Engineer: The target is a thioesterase domain-containing protein from Gammaproteobacteria.

Target sequence: MLAETDLKALKDPTLFSFWSSVSVRFSDLDPNSHVNNAVTLNYIETARLGIRSAVLNELDDETKNLSWVVVAQSIAYFQPISYPSEVKIGCFESGLGRTSFQLAYGVFVNSVCHASATSRSVCIDANTGRPVVLPDVFRSKLKEFHRVLT

Starting binder: SLLKKIQEFTSLANKLLNFGAQYLSIDLENITFSVEFKNISKEGKKLLEEARKAKAELESEGFTEEERKEFFS

In silico complex, binder last:
Amino acid sequence: MLAETDLKALKDPTLFSFWSSVSVRFSDLDPNSHVNNAVTLNYIETARLGIRSAVLNELDDETKNLSWVVVAQSIAYFQPISYPSEVKIGCFESGLGRTSFQLAYGVFVNSVCHASATSRSVCIDANTGRPVVLPDVFRSKLKEFHRVLT
Amino acid sequence: SLLKKIQEFTSLANKLLNFGAQYLSIDLENITFSVEFKNISKEGKKLLEEARKAKAELESEGFTEEERKEFFS
């Protein structure tokens, strides 16, 4: 996982190979009229599910018995997000394990980074709850989003 | 089960973001948990203690080194 100092390195929007967008909702705000920090995890989840869906879109029914568990996550907040805003969440694959994959994220408004994050997910057999090797097709397709933090 | 204990711990830790955490890191492979607050409320302190208790339970009885190696290989 990336340390806090490495999270600051994710502020460059050109690093990211996959993008999601969300419009900030009024209900996302805390009493100070800024997006609640916990809601930012939901924006990051949108990007994680988006890239995973893009990869899984071409996989067969055997992947429907798979489940995914986030087992590591880091997030740093640099400045608050206001309403209204269009939030762009950049994502890239930053490392592959045998049963796991790592993603890196940047949360942007008008090309300014408001937060960055990483996550590591493990592929689980939904019936047994035990880790399974990443399917070869999933691995190959997710690797197309691979980037190296420089 | 192990998955349920993982989910309980991560859920408790993520809730700290509602109480002013500016940095949160959770790593189940090394069973580490780091958080930084600008200002921590009384509710945040209670939740932090609950999260630390859940971490200790995961360390002691529900998540051996061998299970972690298998899970994160």
């Amino acid at each position: 996982m990336l340390a806090e100092t490495d999270l600051k390195a994710l502020k460059d929007p050109t690093l990211f190979s996959f993008w999601s967008s969300v419009s900030v909702r009024f209900s996302d705000l805390d009493p100070n009229s800024h997006v609640n920090n916990a809601v930012t995890l939901n924006y990051i989840e949108t990007a994680r599910l988006g890239i995973r869906s893009a990869v899984l879109n071409e996989l067969d029914d055997e992947t429907k018995n798979l489940s995914w568990v986030v087992v590591a996550q880091s997030i740093a907040y640099f400045q608050p997000i206001s309403y209204p805003s269009e939030v762009k969440i950049g994502c890239f694959e930053s490392g592959l394990g045998r049963t796991s994959f790592q993603l890196a994220y940047g949360v942007f408004v008008n090309s300014v980074c408001h937060a960055s994050a990483t996550s590591r997910s493990v592929c689980i057999d939904a019936n047994t709850g035990r880790p399974v090797v990443l399917p070869d097709v999933f691995r190959s397709k997710l690797k197309e989003f691979h980037r190296v933090l420089t | 089960s192990l998955l349920k204990k993982i989910q309980e711990f991560t859920s408790l830790a993520n809730k700290l973001l509602n109480f002013g955490a500016q940095y949160l890191s959770i790593d189940l492979e090394n069973i580490t948990f780091s958080v930084e607050f600008k200002n921590i409320s009384k509710e945040g302190k209670k939740l932090l203690e609950e999260a630390r208790k859940a971490k200790a339970e995961l360390e002691s009885e529900g998540f051996t080194e061998e299970e972690r190696k298998e899970f994160f290989s």

Analyst: All structures and outcomes here are computed, not measured, so real binding may differ.

Engineer: The first step is Asn14Phe, in the binder's first helix, where the asparagine rests against target Leu41. What happens?

Analyst: The ranking is essentially unchanged, so the starting design remains the incumbent. The ring keeps that contact and reaches target Gln73, with no apparent benefit.

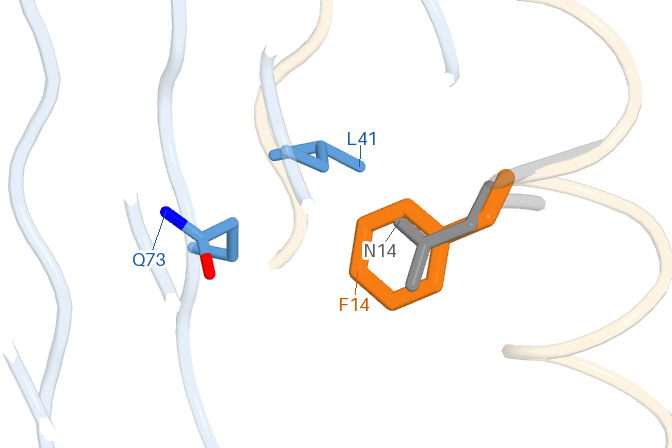
Asn14Phe beside target Leu41 and Gln73, with the old side chain gray, the new one orange and target residues blue. Dashes in these pictures mark polar contacts in a single prediction; the text follows the consensus of the predictions, so the two can differ.

Engineer: Next come Ala21Asp and Glu36Trp. The binder's loop residue Ala21 hydrogen-bonds through its backbone to target Asn37, while Glu36, in its second strand, lies near the like-charged target Glu4.

Analyst: The pair brings a large predicted loss and is dropped. The model cannot place this binder reliably, so there are no contacts to interpret, and either replacement could be responsible.

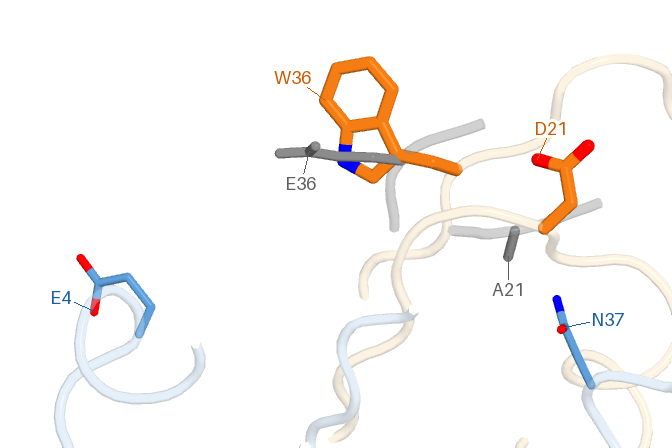
Ala21Asp and Glu36Trp, with target Glu4 and Asn37.

Engineer: What about Ser25Asp, in the binder's first strand? The serine touches target Ser74 and hydrogen-bonds to it.

Analyst: It ranks level with the incumbent and is not kept. Aspartate preserves both interactions, which suggests that another small polar side chain can do this job.

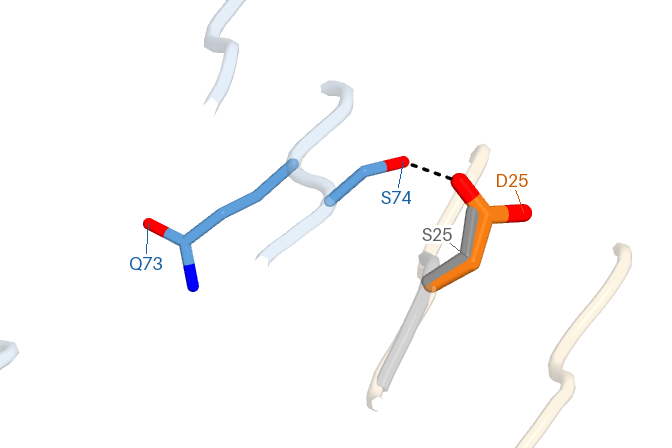
Ser25Asp, with target Gln73 and Ser74.

Engineer: Now Asn18Arg and Gln22Gly. Binder Asn18, in the first helix, only grazes target Asn36 and Ala38. Gln22, in the first strand, pairs backbone to backbone with target Tyr77.

Analyst: There is no real predicted change, and the incumbent stays. Arginine is just as peripheral, and glycine maintains the pairing, which needs no side chain.

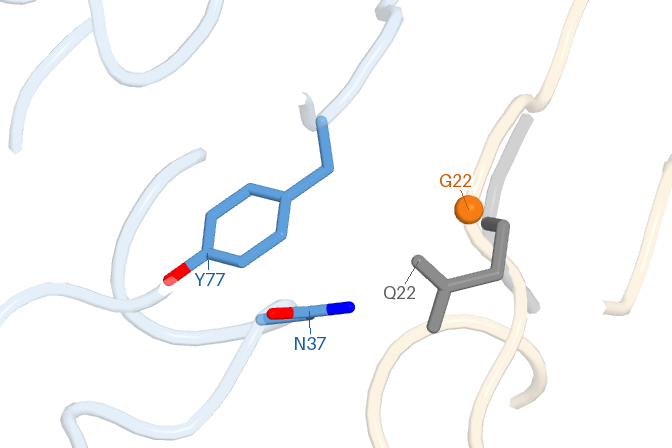
Gln22Gly, with target Asn37 and Tyr77.

Engineer: Take Ala21Gly with Leu28Asn, both in binder loops. Ala21 has its backbone bond to target Asn37, and Leu28 both leans on target Val71 and pairs with its backbone.

Analyst: This ranks better and becomes the incumbent. The backbone bonds survive, and the new asparagine adds a side-chain hydrogen bond to the backbone of target Val71. Elsewhere, binder Gln7 meets target Val69, binder Asn14 bonds to target Gln73, and binder Lys69 bonds to target Arg98. The benefit may lie in these wider adjustments, and neither replacement can claim it alone.

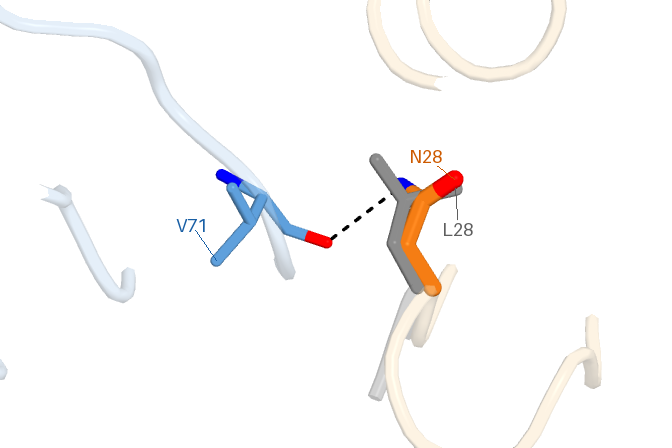
Leu28Asn, with target Val71.

Engineer: Then Ile26Tyr, Phe71Trp and Ser73Asp. Binder Ile26, in the first strand, makes only backbone bonds with target Gln73. Phe71, in the third helix, touches target Pro131, and the terminal Ser73 holds target Arg98 by backbone and side chain.

Analyst: By the model, this design is more likely to bind, and all three carry forward. Tyrosine lies across target Val71, Ala72 and Gln73 and hydrogen-bonds to the last. Tryptophan spreads over target Val69, Val71, Val122, Ile124 and Pro131, while aspartate retains only the backbone pairing. Covering nonpolar surface with larger rings is a plausible cause, though no replacement is tested alone.

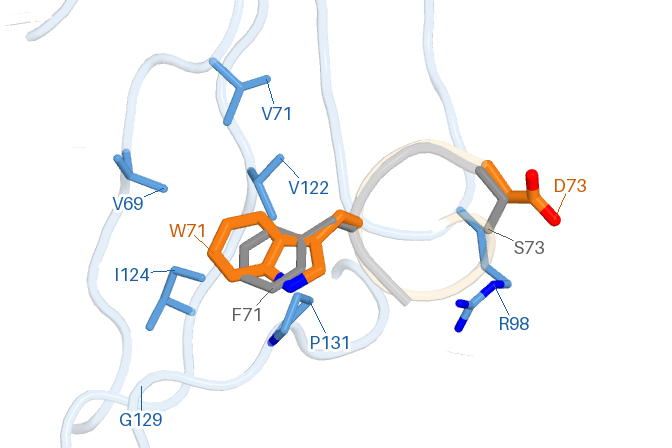
Phe71Trp and Ser73Asp, with target Val69, Val71, Arg98, Val122, Ile124, Gly129 and Pro131.

Engineer: How do Leu17Tyr and Glu70Asp fare? Binder Leu17, in the first helix, nestles among target Asn37, Ala38, Leu41 and Tyr77. Glu70, in the third, forms a salt bridge with target Arg130, a backbone bond with Thr99 and a contact with Pro131.

Analyst: They rank worse and are discarded. Aspartate keeps those interactions and adds a salt bridge to target Arg98. Tyrosine trades target Ala38 and Tyr77 for Ile75 and a hydrogen bond to Thr40, and binder Asn14 loses its bond to target Gln73. The ring may be too bulky here, although the shorter acid could also contribute.

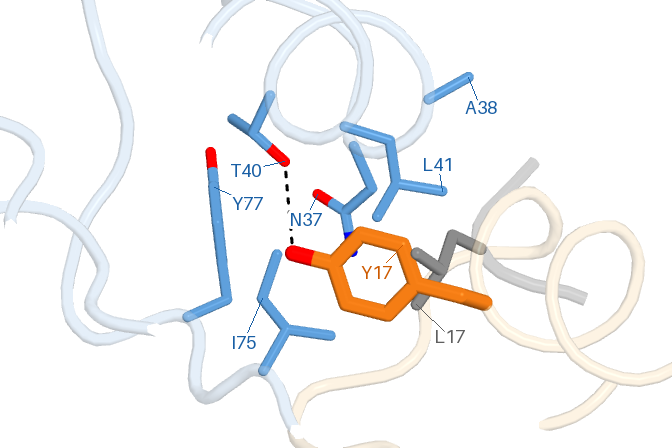
Leu17Tyr, with target Asn37, Ala38, Thr40, Leu41, Ile75 and Tyr77.

Engineer: And Gly21Ala by itself? The binder's glycine makes the backbone bond to target Asn37.

Analyst: Restoring alanine gives a predicted gain and a new incumbent. The bond persists, and binder Leu17 now reaches target Ile75, though binder Trp71 slips off target Val69. Alanine is less flexible than glycine and may steady the loop leading into the strand.

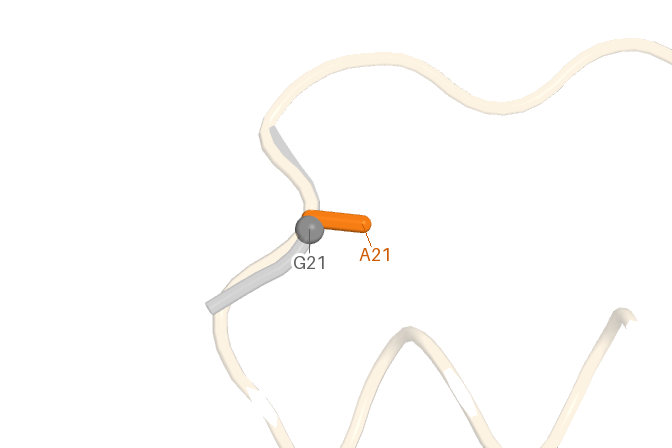
Gly21Ala, with no target residue near enough to be drawn.

Engineer: Next are Gln22Ile and Asn28Leu. Binder Gln22 pairs with the backbone of target Tyr77. Asn28 touches target Val71 and bonds to its backbone through both main chain and side chain.

Analyst: The design ranks better, so both are adopted. The backbone pairings hold, leucine stays against target Val71 without the side-chain bond, and binder Tyr26 regains contact with that valine. Isoleucine favors strand geometry and leucine suits a nonpolar neighbor, so either might help.

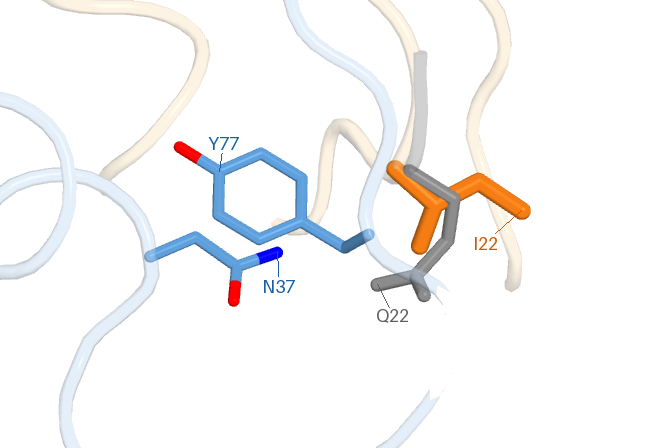
Gln22Ile, with target Asn37 and Tyr77.

Engineer: Consider Leu17Thr with Tyr26Val. Binder Leu17 now contacts target Asn37, Ala38, Leu41, Ile75 and Tyr77. Tyr26 covers target Val71, Ala72 and Gln73, hydrogen-bonding to the glutamine.

Analyst: This binder is far less likely to bind, by the model, and the incumbent stands. Threonine gives up only target Ile75, whereas valine is left with just the backbone pairing. Losing the ring's coverage looks like the larger cost, but the two changes are not separated.

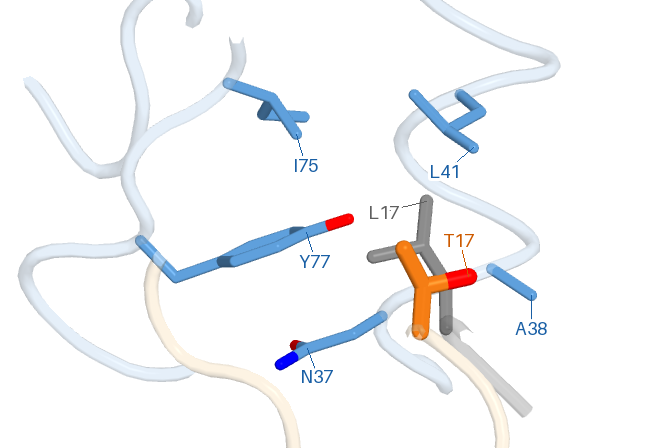
Leu17Thr, with target Asn37, Ala38, Leu41, Ile75 and Tyr77.

Engineer: What of Asn18Phe, Lys69Arg and Glu70Met? Binder Asn18 touches target Ala38. In the third helix, Lys69 makes a backbone bond to target Arg98, and Glu70 engages target Thr99, Arg130 and Pro131.

Analyst: The ranking hardly moves, and none is kept. Phenylalanine adds contact with target Asn36, and arginine keeps the backbone bond but brings like charge near target Arg98. Methionine loses the salt bridge to target Arg130 while retaining the rest. That bridge seems dispensable, unless opposing effects cancel.

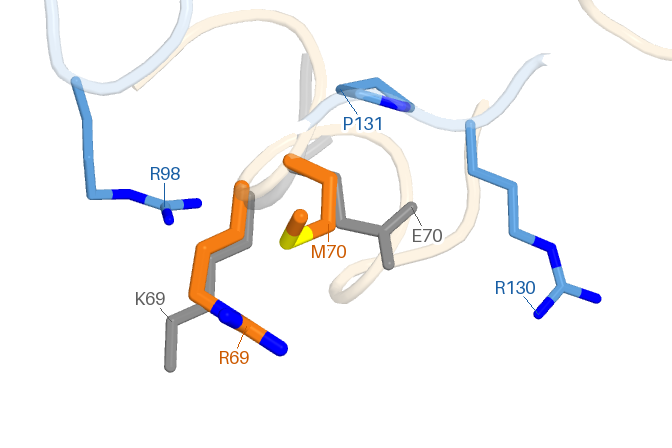
Glu70Met and Lys69Arg, with target Arg98, Arg130 and Pro131.

Engineer: Now Leu17Ser alone, replacing the binder leucine that sits among target Asn37, Ala38, Leu41, Ile75 and Tyr77.

Analyst: There is neither a clear predicted gain nor a loss, so leucine stays. Serine leaves target Leu41 and Ile75 but hydrogen-bonds to Tyr77, and binder Leu24 moves against target Ile75, perhaps compensating. Binder Tyr26 also loses its side-chain bond to target Gln73. Neither that bond nor a large side chain at binder position 17 appears essential.

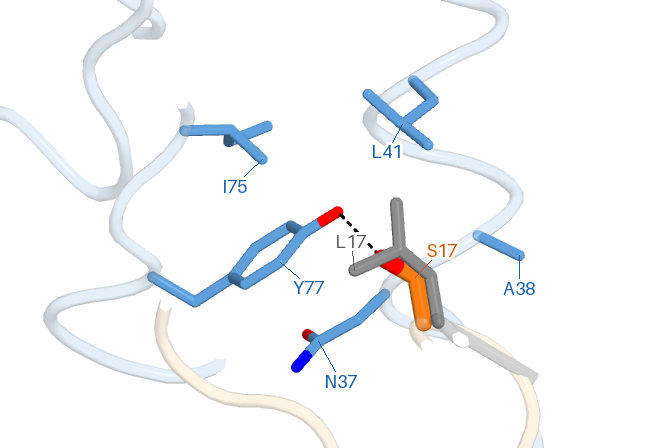
Leu17Ser, with target Asn37, Ala38, Leu41, Ile75 and Tyr77.

Engineer: Then Ser25Asn, Glu29Trp and Phe72Glu. Binder Ser25 bonds to target Ser74, the loop residue Glu29 forms a salt bridge with target Arg120, and Phe72, in the third helix, rests on target Val71.

Analyst: Together they rank far worse and are set aside. Asparagine preserves serine's interactions. Tryptophan reaches target Val71 but forfeits the salt bridge, and the new glutamate leaves that valine, bonding by its backbone to target Arg98. Binder Asp73 loses its pairing with that arginine. The lost bridge and the rearranged tail are the likelier causes.

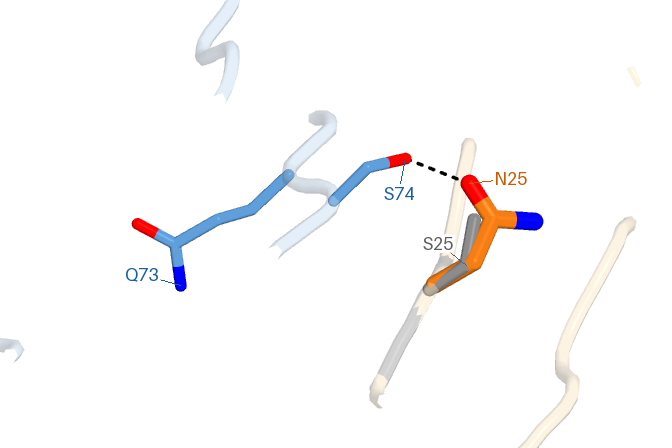
Ser25Asn, with target Gln73 and Ser74.

Engineer: How about Asp27Val and Phe72Gln? Binder Asp27, in the first strand, touches target Ala72, and Phe72 again starts against target Val71.

Analyst: The predicted loss is large, so the incumbent holds. Valine keeps its neighbor and adds target Met1, but glutamine abandons target Val71 and merely brushes Arg120. The binder's tail shifts into new backbone bonds. Both polar substitutes for binder Phe72 accompany steep losses, suggesting that its nonpolar contact matters, though neither comes alone.

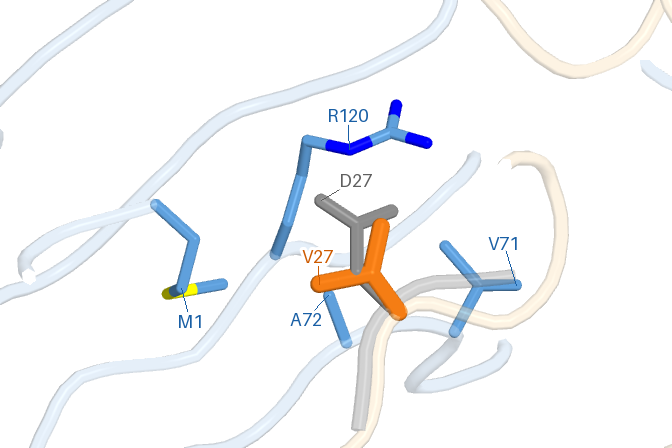
Asp27Val, with target Met1, Val71, Ala72 and Arg120.

Engineer: Next, Leu17Gln, Asn18Gln and Ala21Arg. Binder Leu17 occupies its patch around target Leu41, Asn18 touches target Ala38, and Ala21 has its backbone bond to target Asn37.

Analyst: By the model, binding becomes much less likely, and these are dropped. Binder Gln17 loses target Asn37 and Ile75 but hydrogen-bonds to Tyr77, Gln18 scarcely reaches the target, and Arg21 keeps the backbone bond. Since serine is tolerated at 17, these contacts explain little. A large or charged residue may suit the loop at 21 poorly.

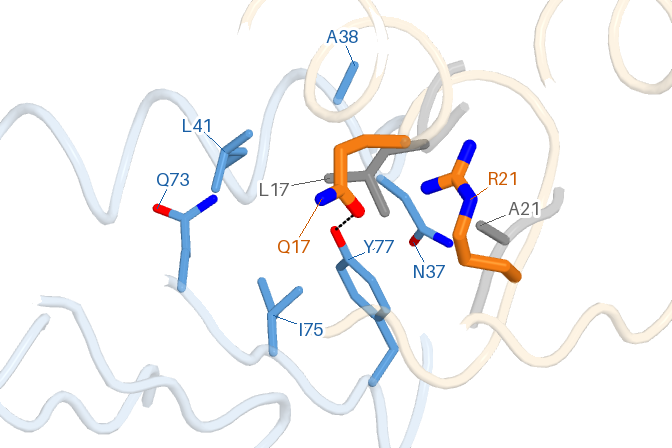
Leu17Gln and Ala21Arg, with target Asn37, Ala38, Leu41, Gln73, Ile75 and Tyr77.

Engineer: What about Ile22Lys and Tyr26Ile? Binder Ile22 pairs with the backbone of target Tyr77, and Tyr26 spans target Val71, Ala72 and Gln73.

Analyst: This ranks much worse and is not adopted. Both backbone pairings remain, but the new isoleucine makes none of the ring's contacts. That echoes Tyr26Val and points to the tyrosine, although lysine may share the blame.

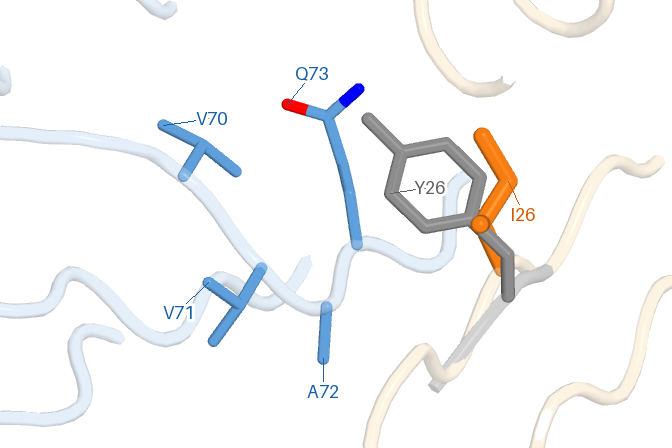
Tyr26Ile, with target Val70, Val71, Ala72 and Gln73.

Engineer: Which design comes out best overall?

Analyst: The incumbent from the ninth step, which differs from the start by Gln22Ile, Ile26Tyr, Phe71Trp and Ser73Asp. It ranks far better than the start, with a confidently predicted interface.

Final binder: SLLKKIQEFTSLANKLLNFGAIYLSYDLENITFSVEFKNISKEGKKLLEEARKAKAELESEGFTEEERKEWFD

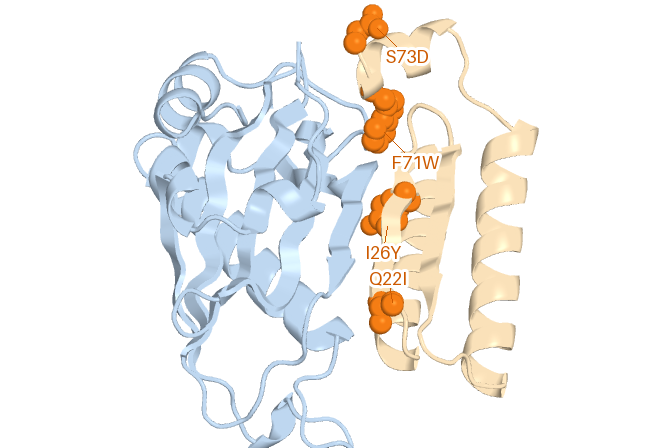
The whole final complex, with the target pale blue, the binder pale orange and side chains that differ from the start as orange spheres.

Engineer: So what does this target want from a binder?

Analyst: The predictions favor a strand running alongside the target's own, with binder positions 22, 24, 26 and 28 pairing with the backbones of target Tyr77, Ile75, Gln73 and Val71. Around target Val71 they favor nonpolar cover from binder Tyr26, Leu28, Trp71 and Phe72, with the tryptophan extending to target Val122, Ile124 and Pro131. At the edges, the best design has an acid at binder position 29 facing target Arg120 and a tail whose backbone meets target Arg98 and Thr99.

On the binder, alanine is preferred to glycine at 21, leucine or serine serves at 17, and serine or aspartate at 25. Added bulk at 14 or 18 shows no benefit. The predictions argue against small aliphatic residues at 26, polar ones at 72, charged ones at 21 and perhaps a ring at 17, though each warning rests on replacements made in combination.